User: The target is a bacterial protein, the transcriptional repressor PaaX-like central Cas2-like domain-containing protein.

Target sequence: MTLRLTKSGERKVFEIYVNDLKINKPKEWDKNWRILIFDIPVKLNSARTALRRKVKDLGFYQFQGSVWFYPYPCEDEILTIAEFFKVSEYIEVITANKILHEEELRKYFKL

Starting nanobody, numbered sequentially along the chain: QVKLEESGGGLVQAGGSLRLSCAASGRTSSIFIVGWFRQTPGKERELVAAIFWRSGTPHYADSVKGRFTISRDNAKSTVYLQMNSLKPEDTAVYYCAAKRRGSMSLYWGPGTQVTVSS

Model: Every structure and binding verdict here comes from computation rather than experiment.

User: What does methionine do in place of the nanobody's Gly102, in CDR3? The glycine's backbone hydrogen-bonds to target Glu83.

Model: It ranks worse, so the starting design remains the incumbent. The backbone bond survives, and the added side chain finds no partner, perhaps only restricting the loop.

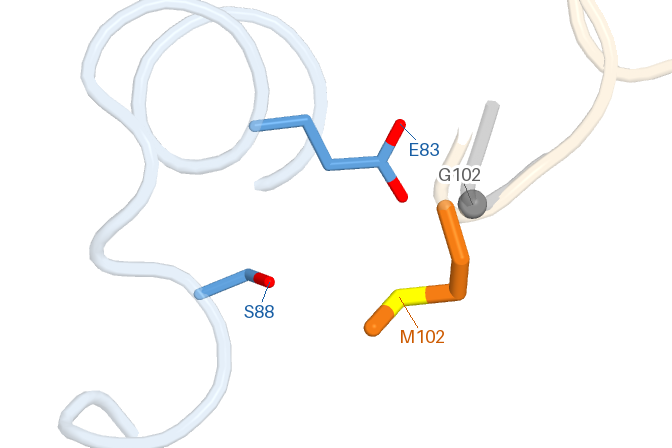
Methionine in place of Gly102 near target Glu83 and Ser88, with old side chains gray, new ones orange and target residues blue. In every panel, a dashed line is a polar contact in that particular model; some don't hold up in repeat predictions, and the text doesn't count them.

User: And histidine in place of Phe32, which rests against target Asp76, Leu79 and Thr80 from CDR1?

Model: The calculation favors it, making it the incumbent. His32 still meets Leu79 and Thr80 and now hydrogen-bonds to Asp76's backbone. A polar ring probably suits this partly polar patch, though CDR3 also gains contacts.

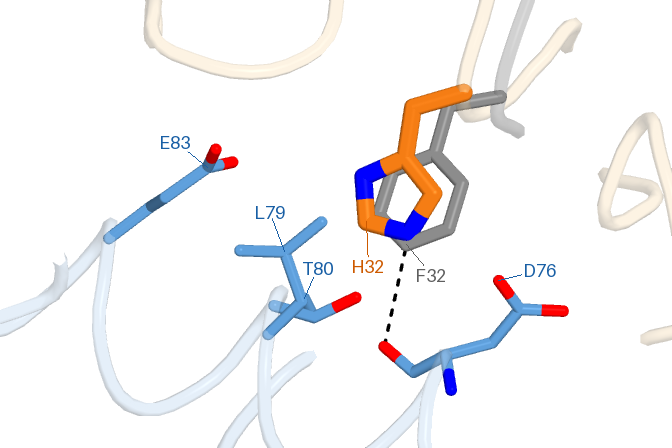
Histidine in place of Phe32, with target Asp76, Leu79, Thr80 and Glu83.

User: Neighboring Ile33 touches target Tyr17 and Thr80. What about threonine in its place?

Model: That candidate scores far below the incumbent and has no reliably predicted binding arrangement. Threonine keeps the branched shape, so the likely problem is lost hydrophobic bulk.

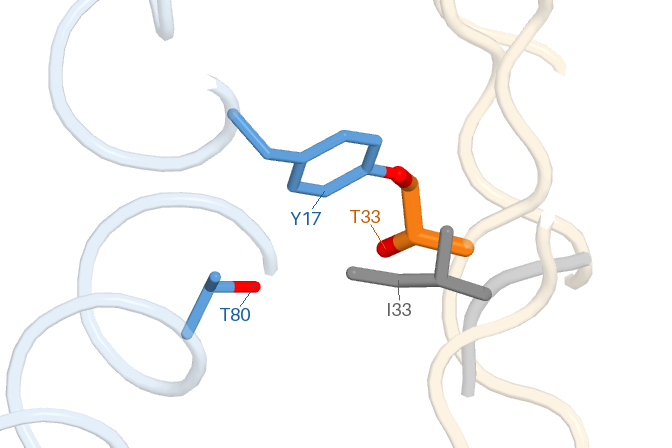
Threonine in place of Ile33, with target Tyr17 and Thr80.

User: And serine in place of Ile33, at that same contact?

Model: It is also strongly disfavored by the calculation, with its placement uncertain. Both results suggest that Tyr17 needs a sizable nonpolar neighbor here.

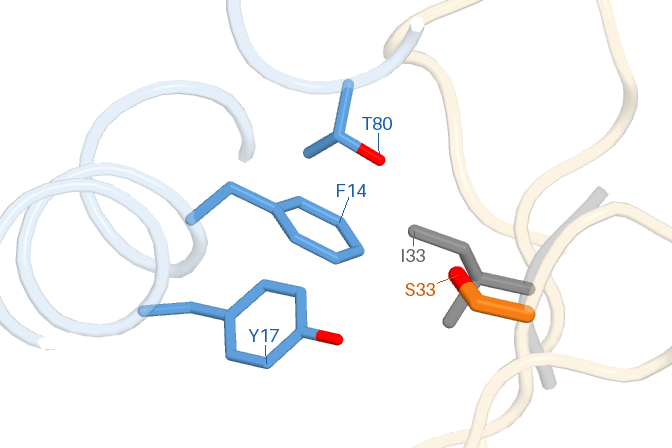
Serine in place of Ile33, with target Phe14, Tyr17 and Thr80.

User: In CDR2, Ala50 also lies against target Tyr17. How does serine fare in its place?

Model: It ranks better and becomes the incumbent. Ser50 hydrogen-bonds to Tyr17, while the nanobody's His59 loses touch with that residue. Serine plausibly satisfies the tyrosine's hydroxyl while adding little bulk.

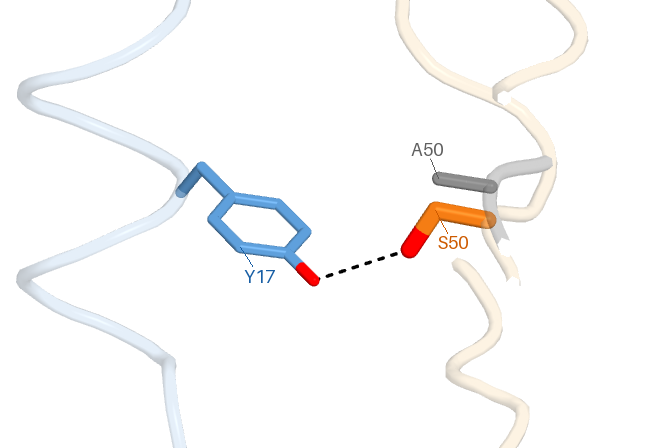
Serine in place of Ala50, with target Tyr17.

User: What about tryptophan in place of CDR3's Ser105, which hydrogen-bonds to target Lys7?

Model: It is expected to be a weaker binder. The ring leans on Lys7 without the hydrogen bond, and the nanobody's Leu106 trades target Glu10 and Phe14 for Val13. The bulk may displace the loop.

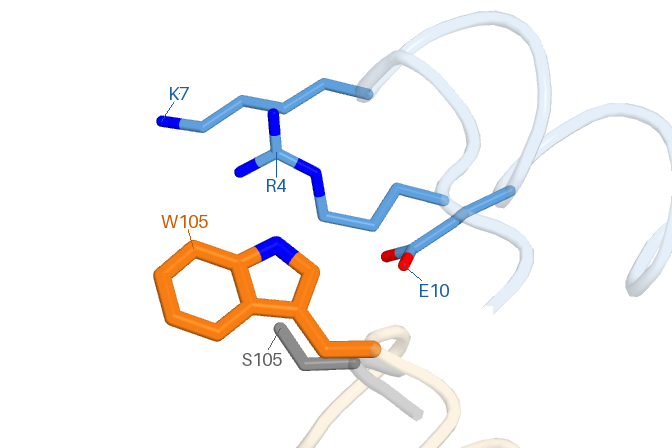
Tryptophan in place of Ser105, with target Arg4, Lys7 and Glu10.

User: Leu106 touches target Glu10 and Phe14, and its backbone hydrogen-bonds to Glu10. What happens with tyrosine in its place?

Model: The candidate ranks far worse. Tyr106 meets Val13 and Phe14 but loses Glu10, and neighboring loop contacts shift. Its hydroxyl may be poorly accommodated on this hydrophobic surface.

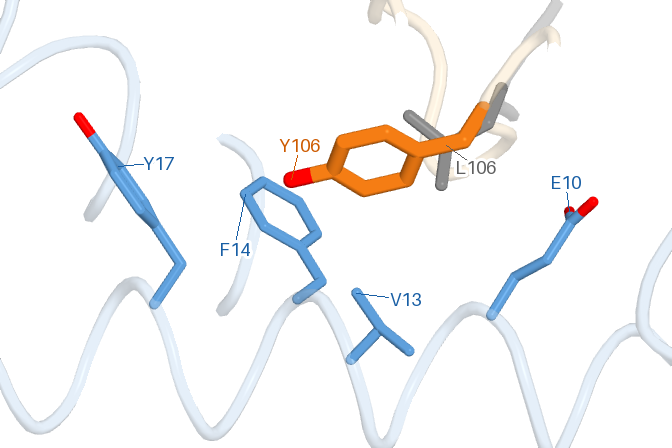
Tyrosine in place of Leu106, with target Glu10, Val13, Phe14 and Tyr17.

User: And leucine in place of His32, which bonds to target Asp76's backbone and touches Leu79 and Thr80?

Model: It scores below the incumbent. Leu32 touches Asp76 and Thr80 but cannot hydrogen-bond through its side chain, and the nanobody's Ser55 loses its bond to Asp76 too. Histidine's polarity again seems useful.

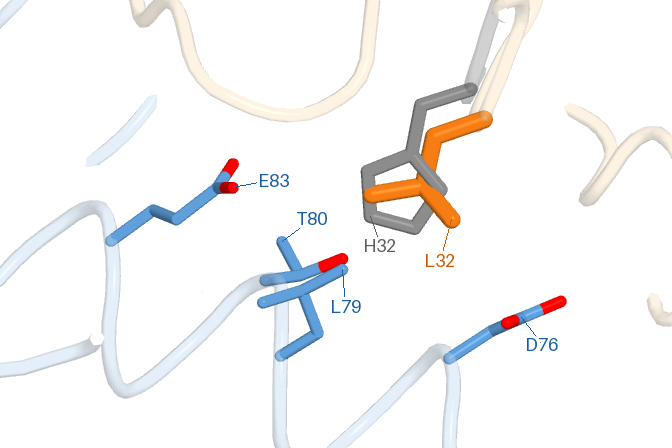
Leucine in place of His32, with target Asp76, Leu79, Thr80 and Glu83.

User: Suppose tyrosines go in place of Phe52 and Arg54, aspartate in place of Gly102 and leucine in place of Ser103. Phe52 lies against target Asp76 and Glu77, Arg54 grazes Asp76, Gly102 bonds to Glu83, and Ser103 brushes it.

Model: This is computed to be highly unfavorable, and no dependable complex emerges. Aspartate near Glu83 could cause repulsion, but no single mutation can be blamed.

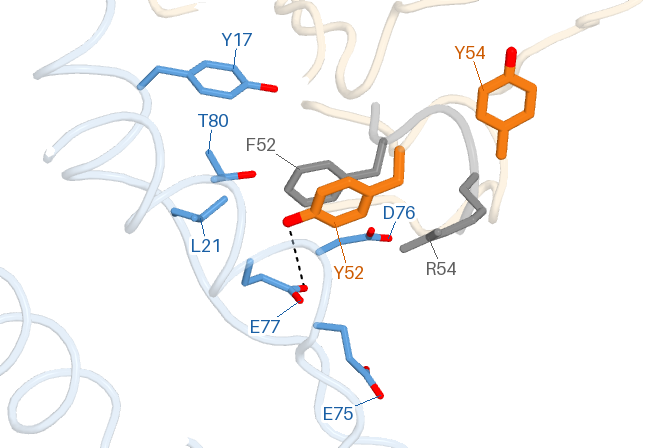
Tyrosines in place of Phe52 and Arg54, with target Tyr17, Leu21, Glu75, Asp76, Glu77 and Thr80.

User: What about isoleucines in place of Ser50 and Phe52, phenylalanine in place of Ser55 and glycine in place of Ser105? The serines hydrogen-bond to target Tyr17, Asp76 and Lys7 respectively, and Phe52 touches Asp76 and Glu77.

Model: It scores far below the incumbent, with no trustworthy docking. Removing those hydroxyls and the ring together may cost too much, though the effects cannot be separated.

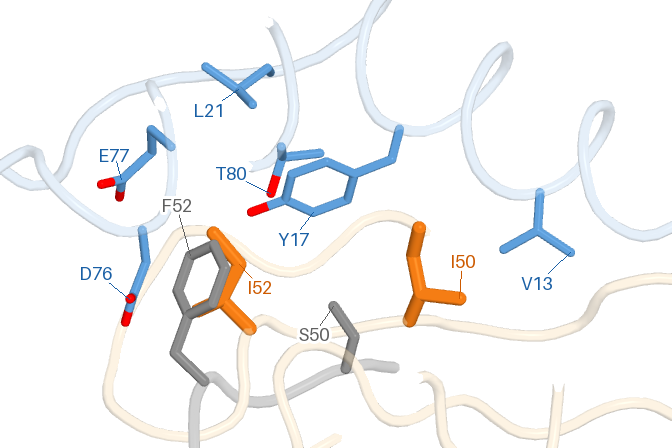
Isoleucines in place of Ser50 and Phe52, with target Val13, Tyr17, Leu21, Asp76, Glu77 and Thr80.

User: CDR2's Trp53 has no steady contact with the target. Does arginine in its place matter?

Model: Yes, the calculation disfavors it. Arg53 makes no lasting contact either. The nanobody's Phe52 gains target Leu21 while its Leu106 and Trp108 lose contacts, but the cause is unclear.

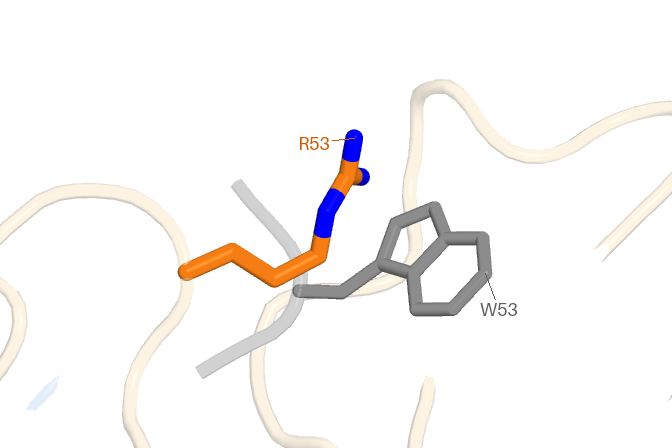
Arginine in place of Trp53, with no target residue close enough to draw.

User: And glutamine in place of Ser55, which hydrogen-bonds to target Asp76?

Model: It ranks about level, so the incumbent stays. Gln55 rests against Asp76 without the bond, as His32 now does too. Either the bond matters little or those contacts compensate.

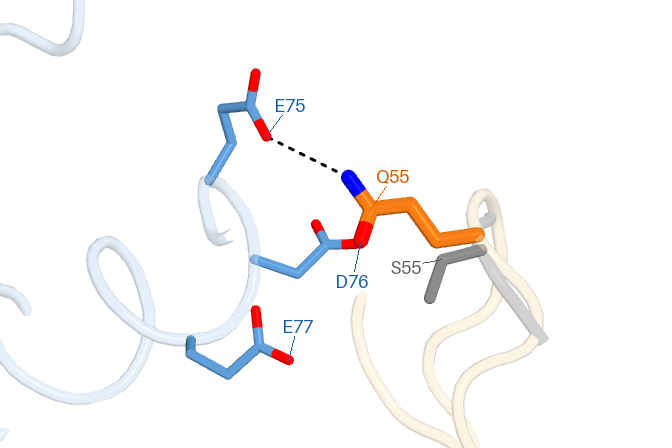
Glutamine in place of Ser55, with target Glu75, Asp76 and Glu77.

User: Take isoleucine in place of Ser50, valine in place of Gly102, alanine in place of Ser103 and asparagine in place of Ser105. The old residues respectively meet target Tyr17, Glu83, Glu83 faintly, and Lys7.

Model: A much weaker binder is expected, and its position is unresolved. Both candidates containing Ile50 fare badly, hinting at crowding beside Tyr17, but neither isolates it.

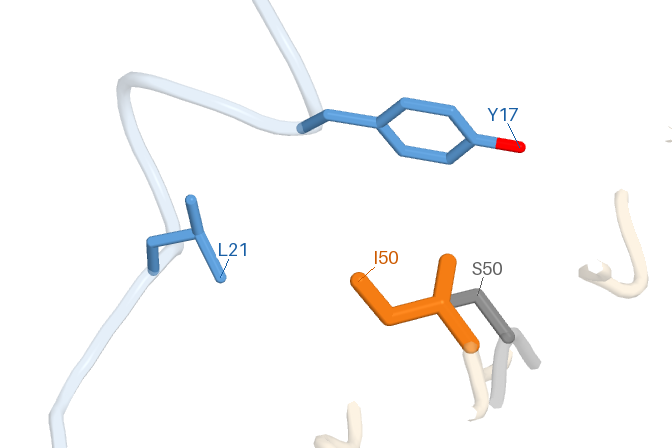
Isoleucine in place of Ser50, with target Tyr17 and Leu21.

User: How about arginine in place of Trp53, valine in place of Ser103, tryptophan in place of Ser105 and phenylalanine in place of Leu106? Trp53 has no steady partner, Ser103 skims target Glu83, Ser105 bonds to Lys7, and Leu106 meets Glu10 and Phe14.

Model: This ranks better and becomes the incumbent, carrying all four mutations. Phe106 spans Val13, Phe14 and Tyr17, Trp105 lies against Glu10, and Arg53 and Val103 have no steady partners. The nanobody's Arg54 gains a salt bridge to target Glu75, and His32 bonds to Thr80. An aromatic ring without tyrosine's hydroxyl may suit position 106, but the credit belongs to the combination, especially since Arg53 and Trp105 each rank worse alone.

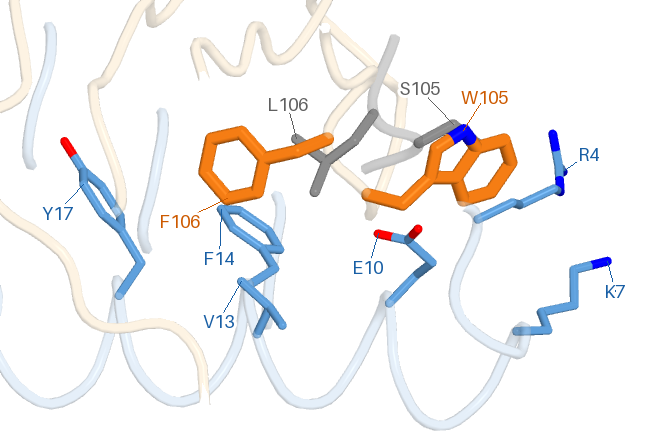
Phenylalanine in place of Leu106 and tryptophan in place of Ser105, with target Arg4, Lys7, Glu10, Val13, Phe14 and Tyr17.

User: Consider serine in place of Thr57, phenylalanine in place of Lys99, and leucines in place of Met104 and Phe106. Thr57 grazes target Asn24 and Glu77. Lys99 touches Phe14 and salt-bridges Glu83, Met104 reaches Phe14, Glu83, Phe84 and Lys86, and Phe106 covers Val13, Phe14 and Tyr17.

Model: The calculation strongly disfavors it. Ser57 bonds to Asn24, but Phe99 and Leu104 keep only Phe14, and Leu106 meets just Glu10 and Val13. The lost salt bridge and thinner hydrophobic cover probably both contribute.

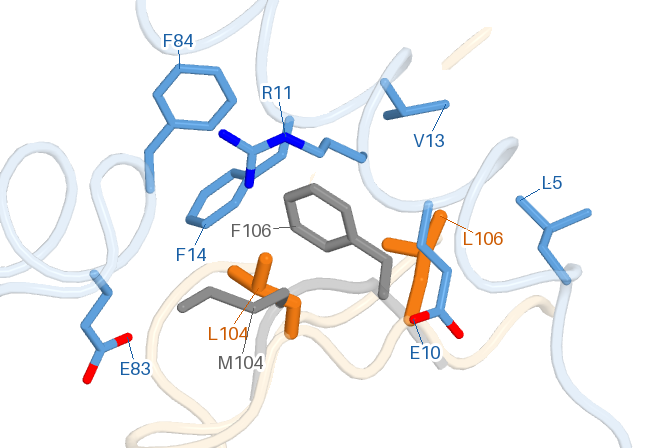
Leucines in place of Met104 and Phe106, with target Leu5, Glu10, Arg11, Val13, Phe14, Glu83 and Phe84.

User: What of histidine in place of Ser55, still hydrogen-bonded to target Asp76?

Model: It scores below the incumbent. His55 keeps the bond and presses against Asp76, but the nanobody's Arg54 loses its salt bridge there, and His32 and Trp108 lose contacts. The ring may compete with Arg54 for room.

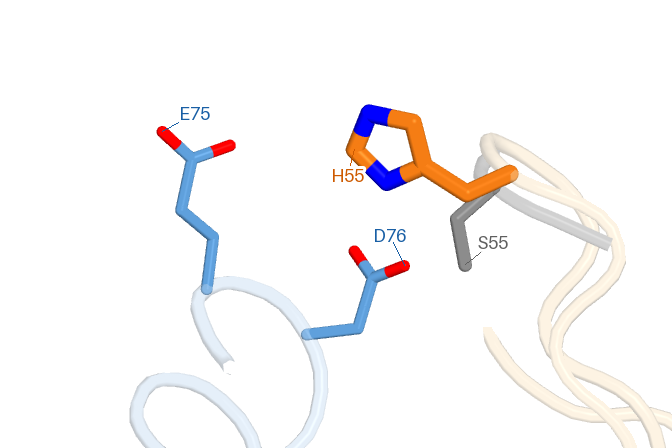
Histidine in place of Ser55, with target Glu75 and Asp76.

User: And tyrosine in place of Phe52, lysine in place of Arg54, leucine in place of Arg101 and glutamate in place of Gly102? Phe52 touches target Asp76 and Glu77, Arg54 salt-bridges Glu75 and Asp76, Arg101 rests on Leu79, and Gly102 bonds to Glu83.

Model: It ranks far worse. Tyr52 adds a hydrogen bond to Glu77 and Glu102 keeps the backbone bond, but Lys54 has no steady partner and Leu101 only brushes Leu79 and Glu83. Losing salt bridges and making the nanobody more negative beside an acidic surface are plausible joint causes.

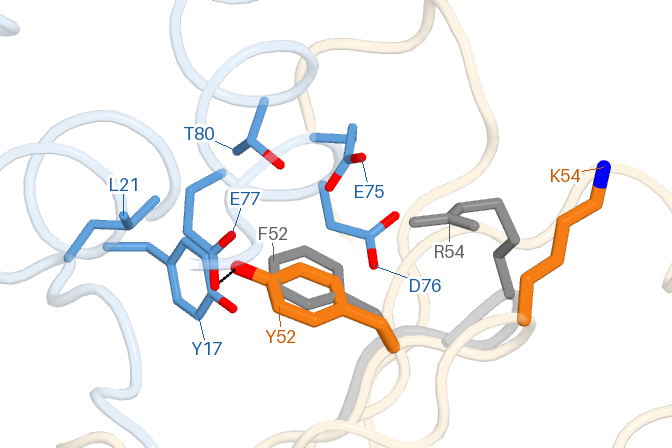
Tyrosine in place of Phe52 and lysine in place of Arg54, with target Tyr17, Leu21, Glu75, Asp76, Glu77 and Thr80.

User: Which design is best overall?

Model: The incumbent carrying His32, Ser50, Arg53, Val103, Trp105 and Phe106. It ranks far better than the start, and its interface is confidently predicted.

Its sequence: QVKLEESGGGLVQAGGSLRLSCAASGRTSSIHIVGWFRQTPGKERELVASIFRRSGTPHYADSVKGRFTISRDNAKSTVYLQMNSLKPEDTAVYYCAAKRRGVMWFYWGPGTQVTVSS

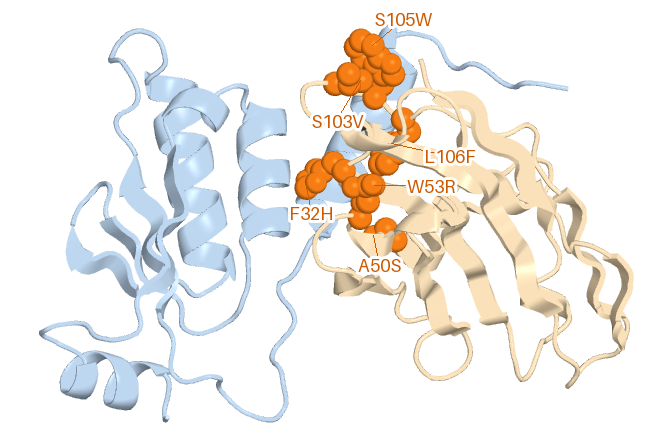
The final complex, with the target pale blue, the nanobody pale orange and side chains differing from the start as orange spheres.

User: What does this target want from a binder?

Model: The predictions favor hydrophobic cover on the helix bearing target Val13, Phe14 and Tyr17. The nanobody supplies it through Ile33, Met104 and Phe106, along with framework Phe37, Leu47 and Trp108, while the small hydroxyl of Ser50 bonds to Tyr17.

Along the target's acidic helix, from Glu75 to Glu83, they favor polar and positive partners: a hydrogen-bonding ring at nanobody position 32, and salt bridges from Arg54 and Lys99. Phe52 lies against this helix, Gly102 binds it through its backbone, and serine or glutamine serves at 55.

They disfavor small polar residues at 33, phenylalanine or leucine at 32, histidine at 55, methionine at 102 and tyrosine at 106. Isoleucine at 50 and acids at 102 look risky, though they appear only in combinations. Arg53 and Trp105 are favored only together with Val103 and Phe106, so they should not be copied singly.